Student: How does a nanobody hold a surface where acidic side chains lie among greasy ones? Covering a carboxylate costs it water, so something must take that water's place. The target is the bacterial arsenate reductase ArsC.

Target sequence: MPGAPRVLFVCVENSCRSQLAEAFAIIHGDSMIEAKSAGSQPAGAINPKAAESMRELGYDLRSHRSKPLSSVLDTDYDIVVSMGCGDDLAAIRTEEVVTWDIPDPKQMNIDDFREVRDLIESQVKSLIAELSRGEEIED

Starting nanobody: DVQLQASGGGSVQAGGSLRLSCVASQNIPRFFSMGWYRQVPGSQRERVALIVKRFTEYAGSVEGRFTISRDNAKNSIYLQMNNLKPEDSAVYYCRANSLRPYWGQGTQVTVSS

Predicted structure:
Amino acid sequence: MPGAPRVLFVCVENSCRSQLAEAFAIIHGDSMIEAKSAGSQPAGAINPKAAESMRELGYDLRSHRSKPLSSVLDTDYDIVVSMGCGDDLAAIRTEEVVTWDIPDPKQMNIDDFREVRDLIESQVKSLIAELSRGEEIED
Amino acid sequence: DVQLQASGGGSVQAGGSLRLSCVASQNIPRFFSMGWYRQVPGSQRERVALIVKRFTEYAGSVEGRFTISRDNAKNSIYLQMNNLKPEDSAVYYCRANSLRPYWGQGTQVTVSS
């Protein structure tokens, strides 16, 4: 049986979108997937609306950290998901890179923020299902 | 099997308007996101406009001049381009994305002085 797929979620600040994605991968992936996240220009802090919106689902996002790409280079990934960071992913060793077009929720009111959170959850669940079946995402 | 067909390009004088259309072969609500990209020869494709559910985003260079919209009944998205500038000349592509992207064929927009 192959080992658990390794996934890296990347956005610019690693304070919102990629953190939500990592959290949902932990919630829904269990031992079937290994997920990390990082930022191309990390903010150093978790977005407060992201933390509050995940607390509503029973998940404490404040245990996560906003981290640079350099902190995640020691792992080979099966897939890297770019969520609005630039194009400087060349140092990351991965089988595949895909880009998800996720609206930036930073300036949204909380109701719109929750909608973007739920969109990210849905996309992560679809990814886990695909990776758990041993299928790769095709371009 | 998803097919996207973009149309509506053409030649126009600066200050003019064009409306691009992109028709999908499958119901567009199934896509996570849809958008318009453009490419000048020798350059990478640049995202111009994005629509995800009711949310829209635009490149700074086109904000206020371009409007993306969708019509689920016609399986289409549109790009209304107003106050066109010569710098907007490019091949325009529509994109639909679920886990992976699907691209339409391009439609040429040429804006003359």

Tutor: That means balancing charge, hydrogen bonding and shape across helices, strands and loops. The structures and outcomes we discuss are all computed, and none is measured. Numbering runs sequentially along each chain, without an antibody scheme. Mutations are always in the binder, and each variant is compared with the baseline, the best design so far.

Student: What happens with serine 33 to arginine in CDR1, plus leucine 50 to lysine in CDR2?

Tutor: The predicted effect is strongly negative. Binder Ser33 hydrogen-bonds to target Asp101, and binder Leu50 rests against the same aspartate. The variant has no reliable pose. Positive charges seem apt for an acid, but these long side chains may crowd it.

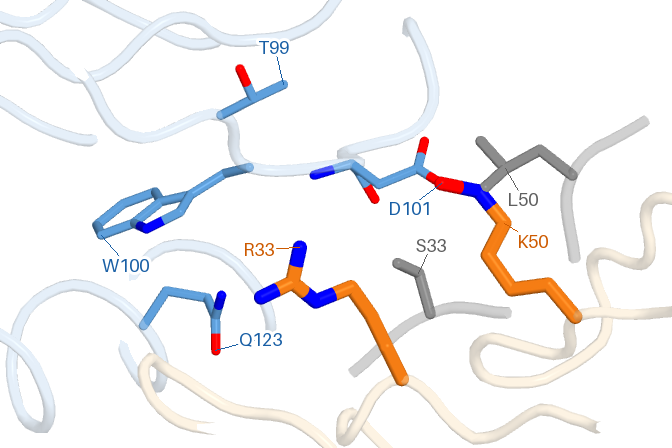
Serine 33 to arginine and leucine 50 to lysine near target Asp101, with old side chains gray, new ones orange and target residues blue. Throughout, dashed lines are the polar contacts of just the one model drawn; a bond that most other predictions lack is treated as absent in the text.

Student: And serine 98 to threonine with leucine 99 to tyrosine, in CDR3?

Tutor: By the model, that is less likely to bind. The backbone of binder Ser98 hydrogen-bonds to target Gln123, while binder Leu99 lies against the target's helical Ser126, Leu127 and Glu130. Tyrosine may fit poorly there, but the new pose is too uncertain to say.

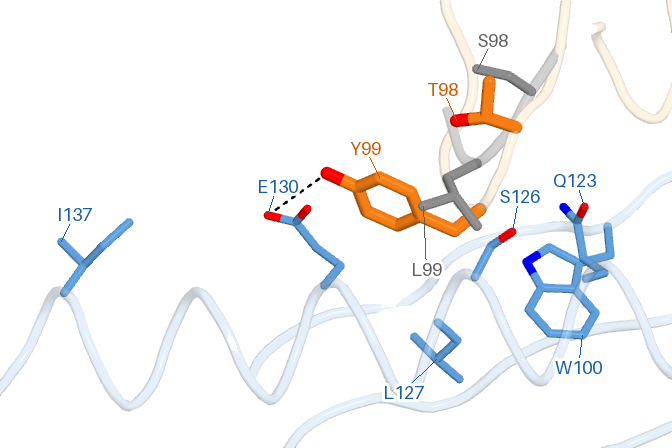
Serine 98 to threonine and leucine 99 to tyrosine beside target Gln123, Ser126 and Leu127.

Student: What about lysine 53 to phenylalanine in CDR2, with asparagine 97 to glutamate in CDR3?

Tutor: The pair is predicted to be harmful. Binder Lys53 touches target Leu119, and binder Asn97 hydrogen-bonds to the backbone of target Thr99. No dependable pose emerges. Glutamate cannot donate a hydrogen bond as asparagine can, and it might be repelled by target Asp101.

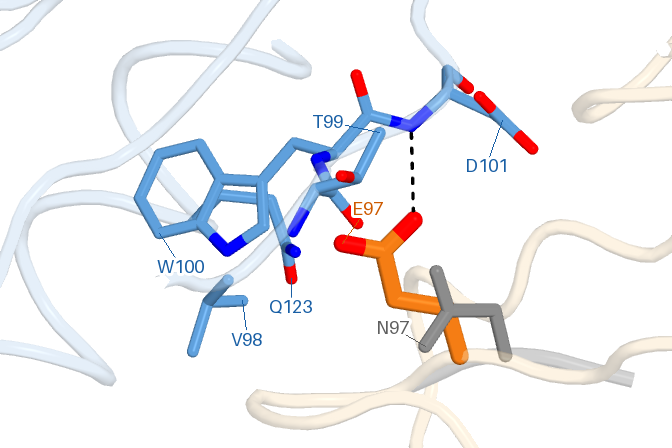
Asparagine 97 to glutamate near target Thr99 and Asp101.

Student: Suppose we take leucine 99 to valine alone?

Tutor: It is predicted to be harmless, without helping. Valine keeps leucine's helix contacts and adds a backbone hydrogen bond to target Trp100, while binder Arg100 gains a salt bridge to target Glu130. A shorter aliphatic group apparently suffices. The baseline keeps Leu99.

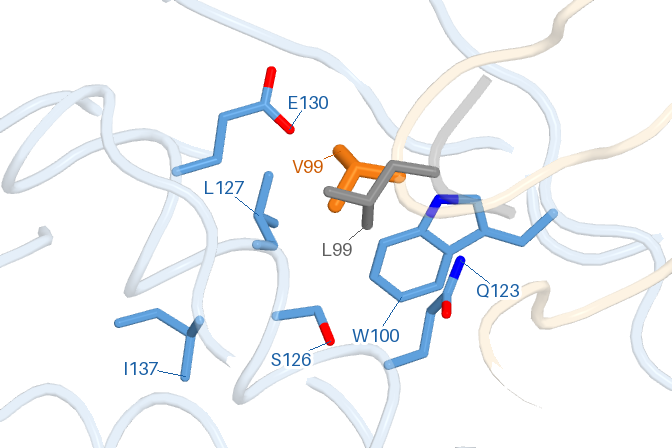
Leucine 99 to valine among target Trp100, Ser126, Leu127 and Glu130.

Student: How does lysine 53 to phenylalanine fare alongside arginine 54 to lysine?

Tutor: This variant is more likely to bind, by the model, and becomes the baseline. Binder Phe53 still touches target Leu119. Binder Lys54 preserves arginine's salt bridges to target Asp112 and Glu115, and also lies along Glu115. Nearby, binder Val52 gains contact with target Leu119 as binder Phe32 loses it. Neither mutation can take sole credit, though the result casts suspicion on the earlier glutamate.

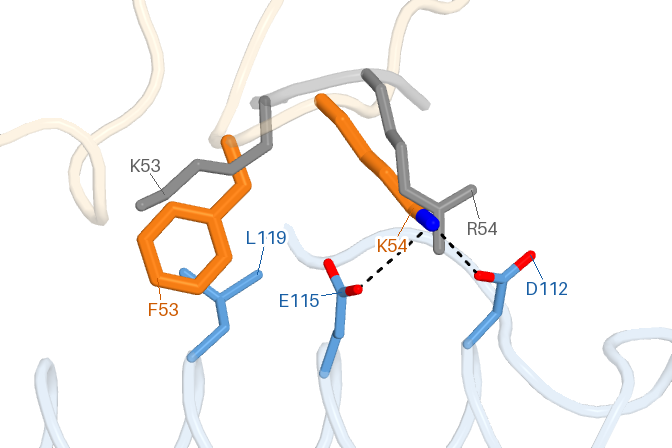
Lysine 53 to phenylalanine and arginine 54 to lysine facing target Asp112, Glu115 and Leu119.

Student: Then valine 52 to tryptophan with phenylalanine 53 to isoleucine?

Tutor: Here the model makes binding much less likely. In the baseline, both residues touch target Leu119, and binder Val52 also meets target Pro103. The variant cannot be placed reliably, perhaps because an indole overfills valine's space.

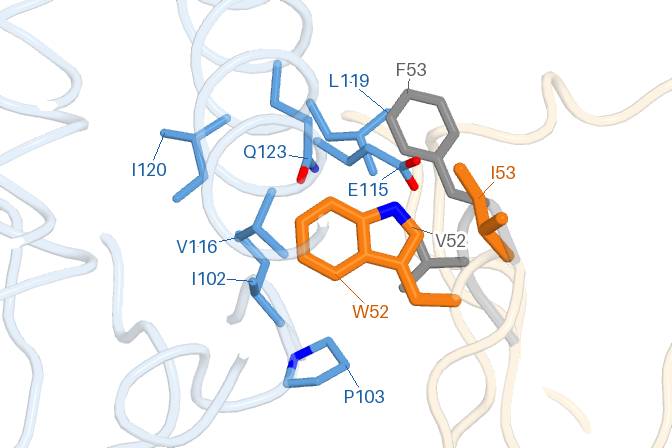
Valine 52 to tryptophan and phenylalanine 53 to isoleucine near target Pro103 and Leu119.

Student: What does arginine 95 to tyrosine do, at the base of CDR3?

Tutor: Its predicted effect is positive, so it joins the baseline. Binder Arg95 forms a salt bridge with target Asp101; tyrosine instead hydrogen-bonds to that residue and rests against it. Since binder Arg47 already offers a countercharge, a neutral donor may be easier to bury there.

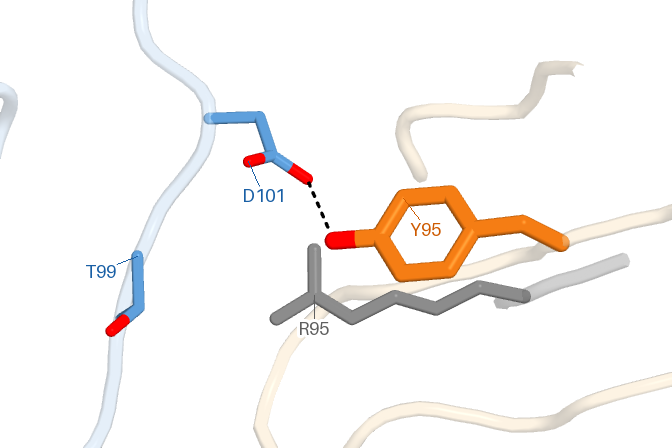
Arginine 95 to tyrosine beside target Thr99 and Asp101.

Student: And phenylalanine 32 to tyrosine in CDR1, with serine 98 to tryptophan?

Tutor: Together they are predicted to be harmful. Neither ring at binder position 32 makes lasting contact. Binder Ser98 hydrogen-bonds to target Gln123, whereas tryptophan spreads over target Leu119, Ser122, Gln123 and Ser126, with hydrogen bonds to the last two. But binder Phe31 loses its hold on target Ser122 and Gln123, so tryptophan may be displacing a useful neighbour.

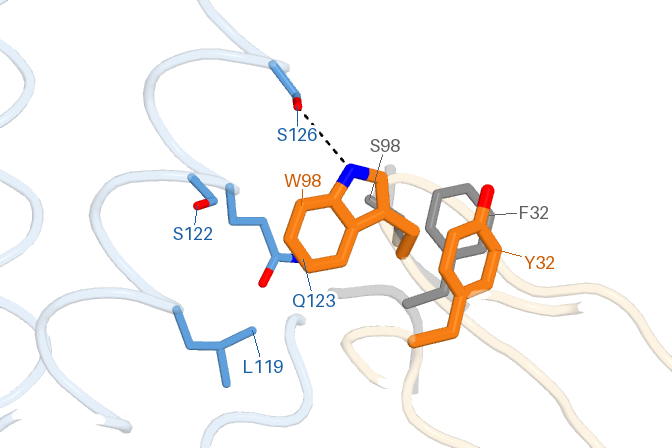
Phenylalanine 32 to tyrosine and serine 98 to tryptophan near target Ser122, Gln123 and Ser126.

Student: What of phenylalanine 53 to valine with serine 98 to threonine?

Tutor: The combination is predicted to be helpful, and both mutations enter the baseline. Binder position 53 shifts its contact from target Leu119 to Glu115. Binder Thr98 gives up serine's hydrogen bond to target Gln123 and has no consistent partner. These contacts do not explain the gain.

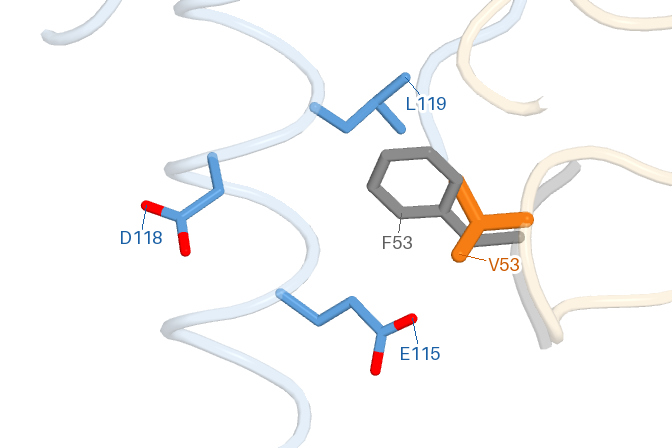
Phenylalanine 53 to valine near target Glu115 and Leu119.

Student: How about serine 33 to histidine with phenylalanine 55 to valine in CDR2?

Tutor: Binding becomes far less likely, by the model. Binder Ser33 fits against target Asp101, while the ring of binder Phe55 spans target Pro103, Met108, Asp112, Glu115 and Val116. The variant's pose is unreliable. Valine probably cannot cover that patch, and histidine may crowd the aspartate.

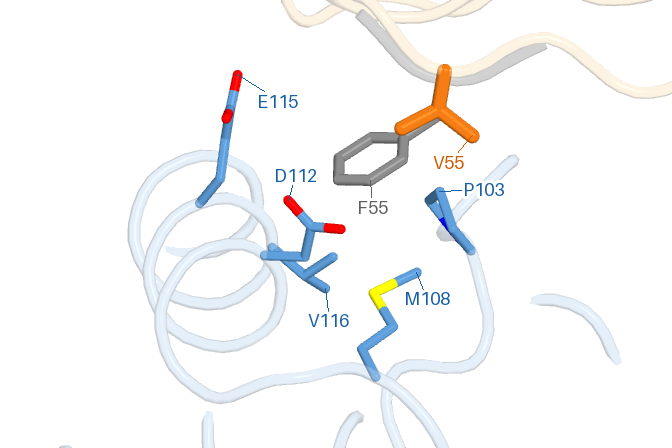
Phenylalanine 55 to valine, laid onto the earlier design's pose, near target Pro103, Met108 and Val116.

Student: And valine 52 to phenylalanine with arginine 100 to threonine in CDR3?

Tutor: The predicted effect is large and negative. Binder Val52 nestles against target Pro103 and Leu119; binder Arg100 touches target Val98 and forms salt bridges with target Glu96 and Glu130. No trustworthy pose remains. Crowding at 52, lost charge at 100, or both could be responsible.

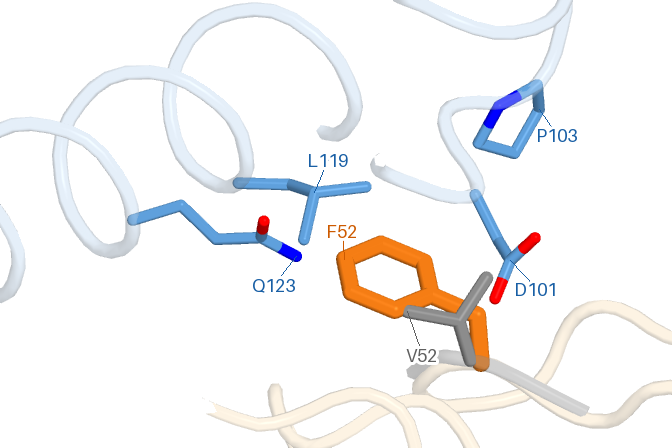
Valine 52 to phenylalanine, laid onto the earlier design's pose, near target Pro103 and Leu119.

Student: What if phenylalanine 31 to leucine accompanies serine 33 to leucine, both in CDR1?

Tutor: That is predicted to be very harmful. Binder Phe31 touches target Ser122 and bonds through its backbone to target Gln123. The new arrangement is uncertain, but a leucine side chain cannot replace binder Ser33's hydrogen bond to target Asp101, and may leave that charge poorly satisfied.

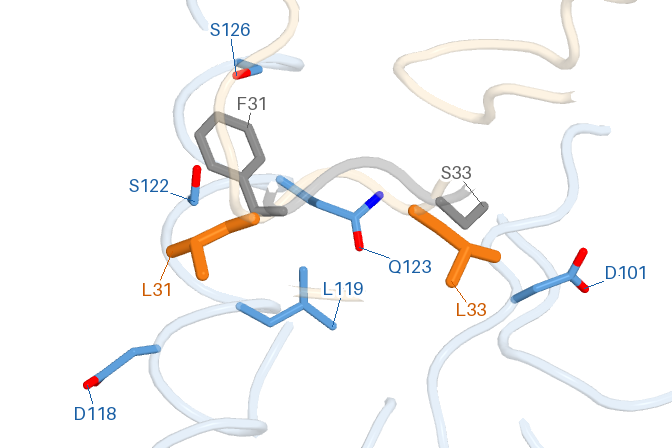
Phenylalanine 31 to leucine and serine 33 to leucine near target Asp101, Ser122 and Gln123.

Student: What about serine 33 to phenylalanine with leucine 99 to glycine?

Tutor: By the model, it is much less likely to bind, and its pose is unresolved. The hydroxyl facing target Asp101 disappears, as does the side chain lying against target Trp100, Ser126, Leu127 and Glu130. Glycine could also loosen CDR3. Either mutation might do the damage.

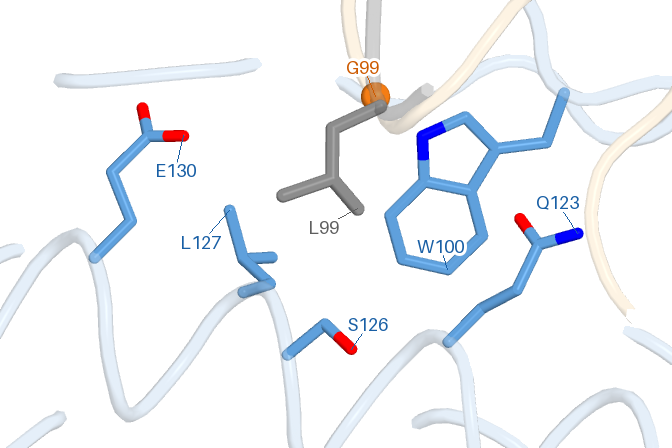
Leucine 99 to glycine, laid onto the earlier design's pose, near target Trp100, Ser126 and Leu127.

Student: And leucine 50 to arginine by itself?

Tutor: Its predicted effect is negative. Arginine keeps leucine's contact with target Asp101 and adds a salt bridge. However, binder Tyr95 no longer rests against that aspartate, binder Asn97 loses a hydrogen bond to it, and binder Leu99 loses its backbone bond to target Trp100. The new pairing seems to disrupt more than it supplies.

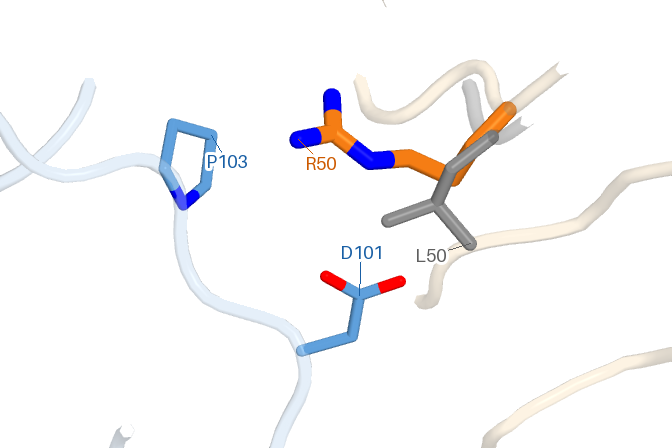
Leucine 50 to arginine beside target Asp101 and Pro103.

Student: How do leucine 50 to histidine and leucine 99 to histidine fare together?

Tutor: They are predicted to be harmful. Unlike leucine, binder His50 only grazes target Asp101. Binder His99 hydrogen-bonds to target Trp100 and Ser126 and stays against Leu127. Meanwhile, binder Val52 leaves target Pro103, and binder Arg100 loses its salt bridge to target Glu96. The new polar contacts apparently fail to compensate.

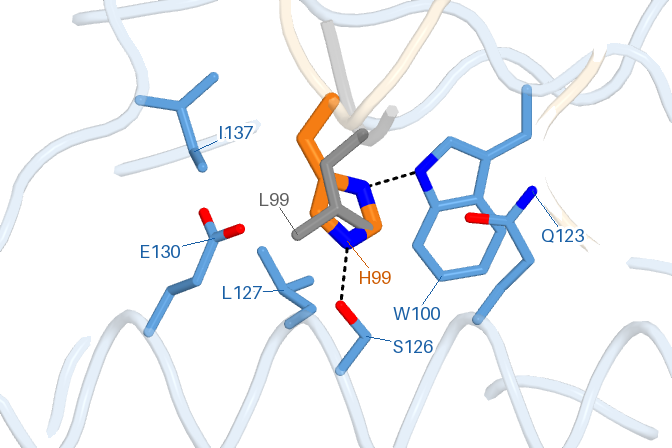
Leucine 99 to histidine near target Trp100, Ser126 and Leu127.

Student: What about valine 52 to isoleucine with phenylalanine 55 to isoleucine?

Tutor: The predicted effect is sharply negative. Binder Ile52 keeps valine's contacts, but binder Ile55 retains only target Pro103 from the ring's broad patch. Binder Lys54 also loses its salt bridge to target Asp112. This points toward position 55, although neither mutation is tested alone.

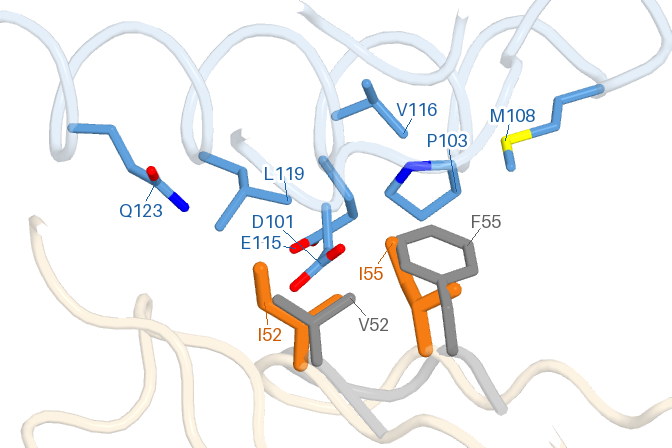
Valine 52 to isoleucine and phenylalanine 55 to isoleucine near target Pro103, Met108, Val116 and Leu119.

Student: Which design comes out best overall?

Tutor: The one carrying lysine 53 to valine, arginine 54 to lysine, arginine 95 to tyrosine and serine 98 to threonine. By the model, it is far more likely to bind than the start, and its interface is confidently predicted.

Final nanobody: DVQLQASGGGSVQAGGSLRLSCVASQNIPRFFSMGWYRQVPGSQRERVALIVVKFTEYAGSVEGRFTISRDNAKNSIYLQMNNLKPEDSAVYYCYANTLRPYWGQGTQVTVSS

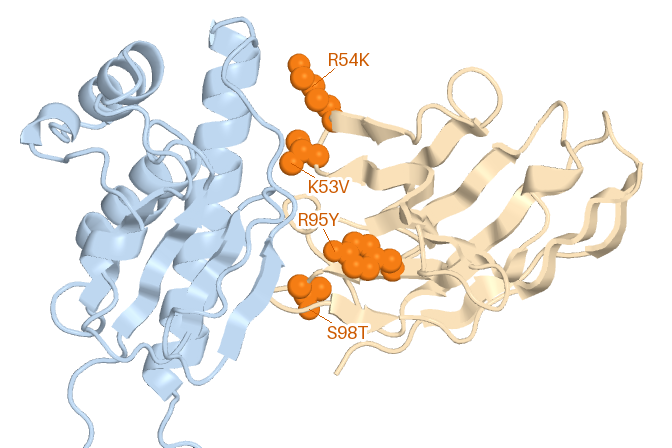
The final complex, with the target pale blue, the binder pale orange and side chains that differ from the start as orange spheres.

Student: So what does this target want from a binder?

Tutor: Around target Asp101, the predictions favor the binder's small Ser33, hydrogen-bonding Tyr95 and Asn97, aliphatic Leu50 and charged Arg47. They also favor positive side chains at binder 54, facing target Asp112 and Glu115, and at binder 100, facing target Glu96 and Glu130.

For shape, they favor a ring at binder 55 over target Pro103, Met108 and Val116, a compact valine at 52 against target Pro103 and Leu119, and leucine or valine at 99 against target Leu127, with binder Phe31 left beside target Ser122.

They disfavor an added positive charge at binder 50. More tentatively, since the evidence comes from paired mutations, they disfavor bulk at 33, aromatic rings at 52, shrinking 55, an acid at 97, and new contacts that displace existing ones.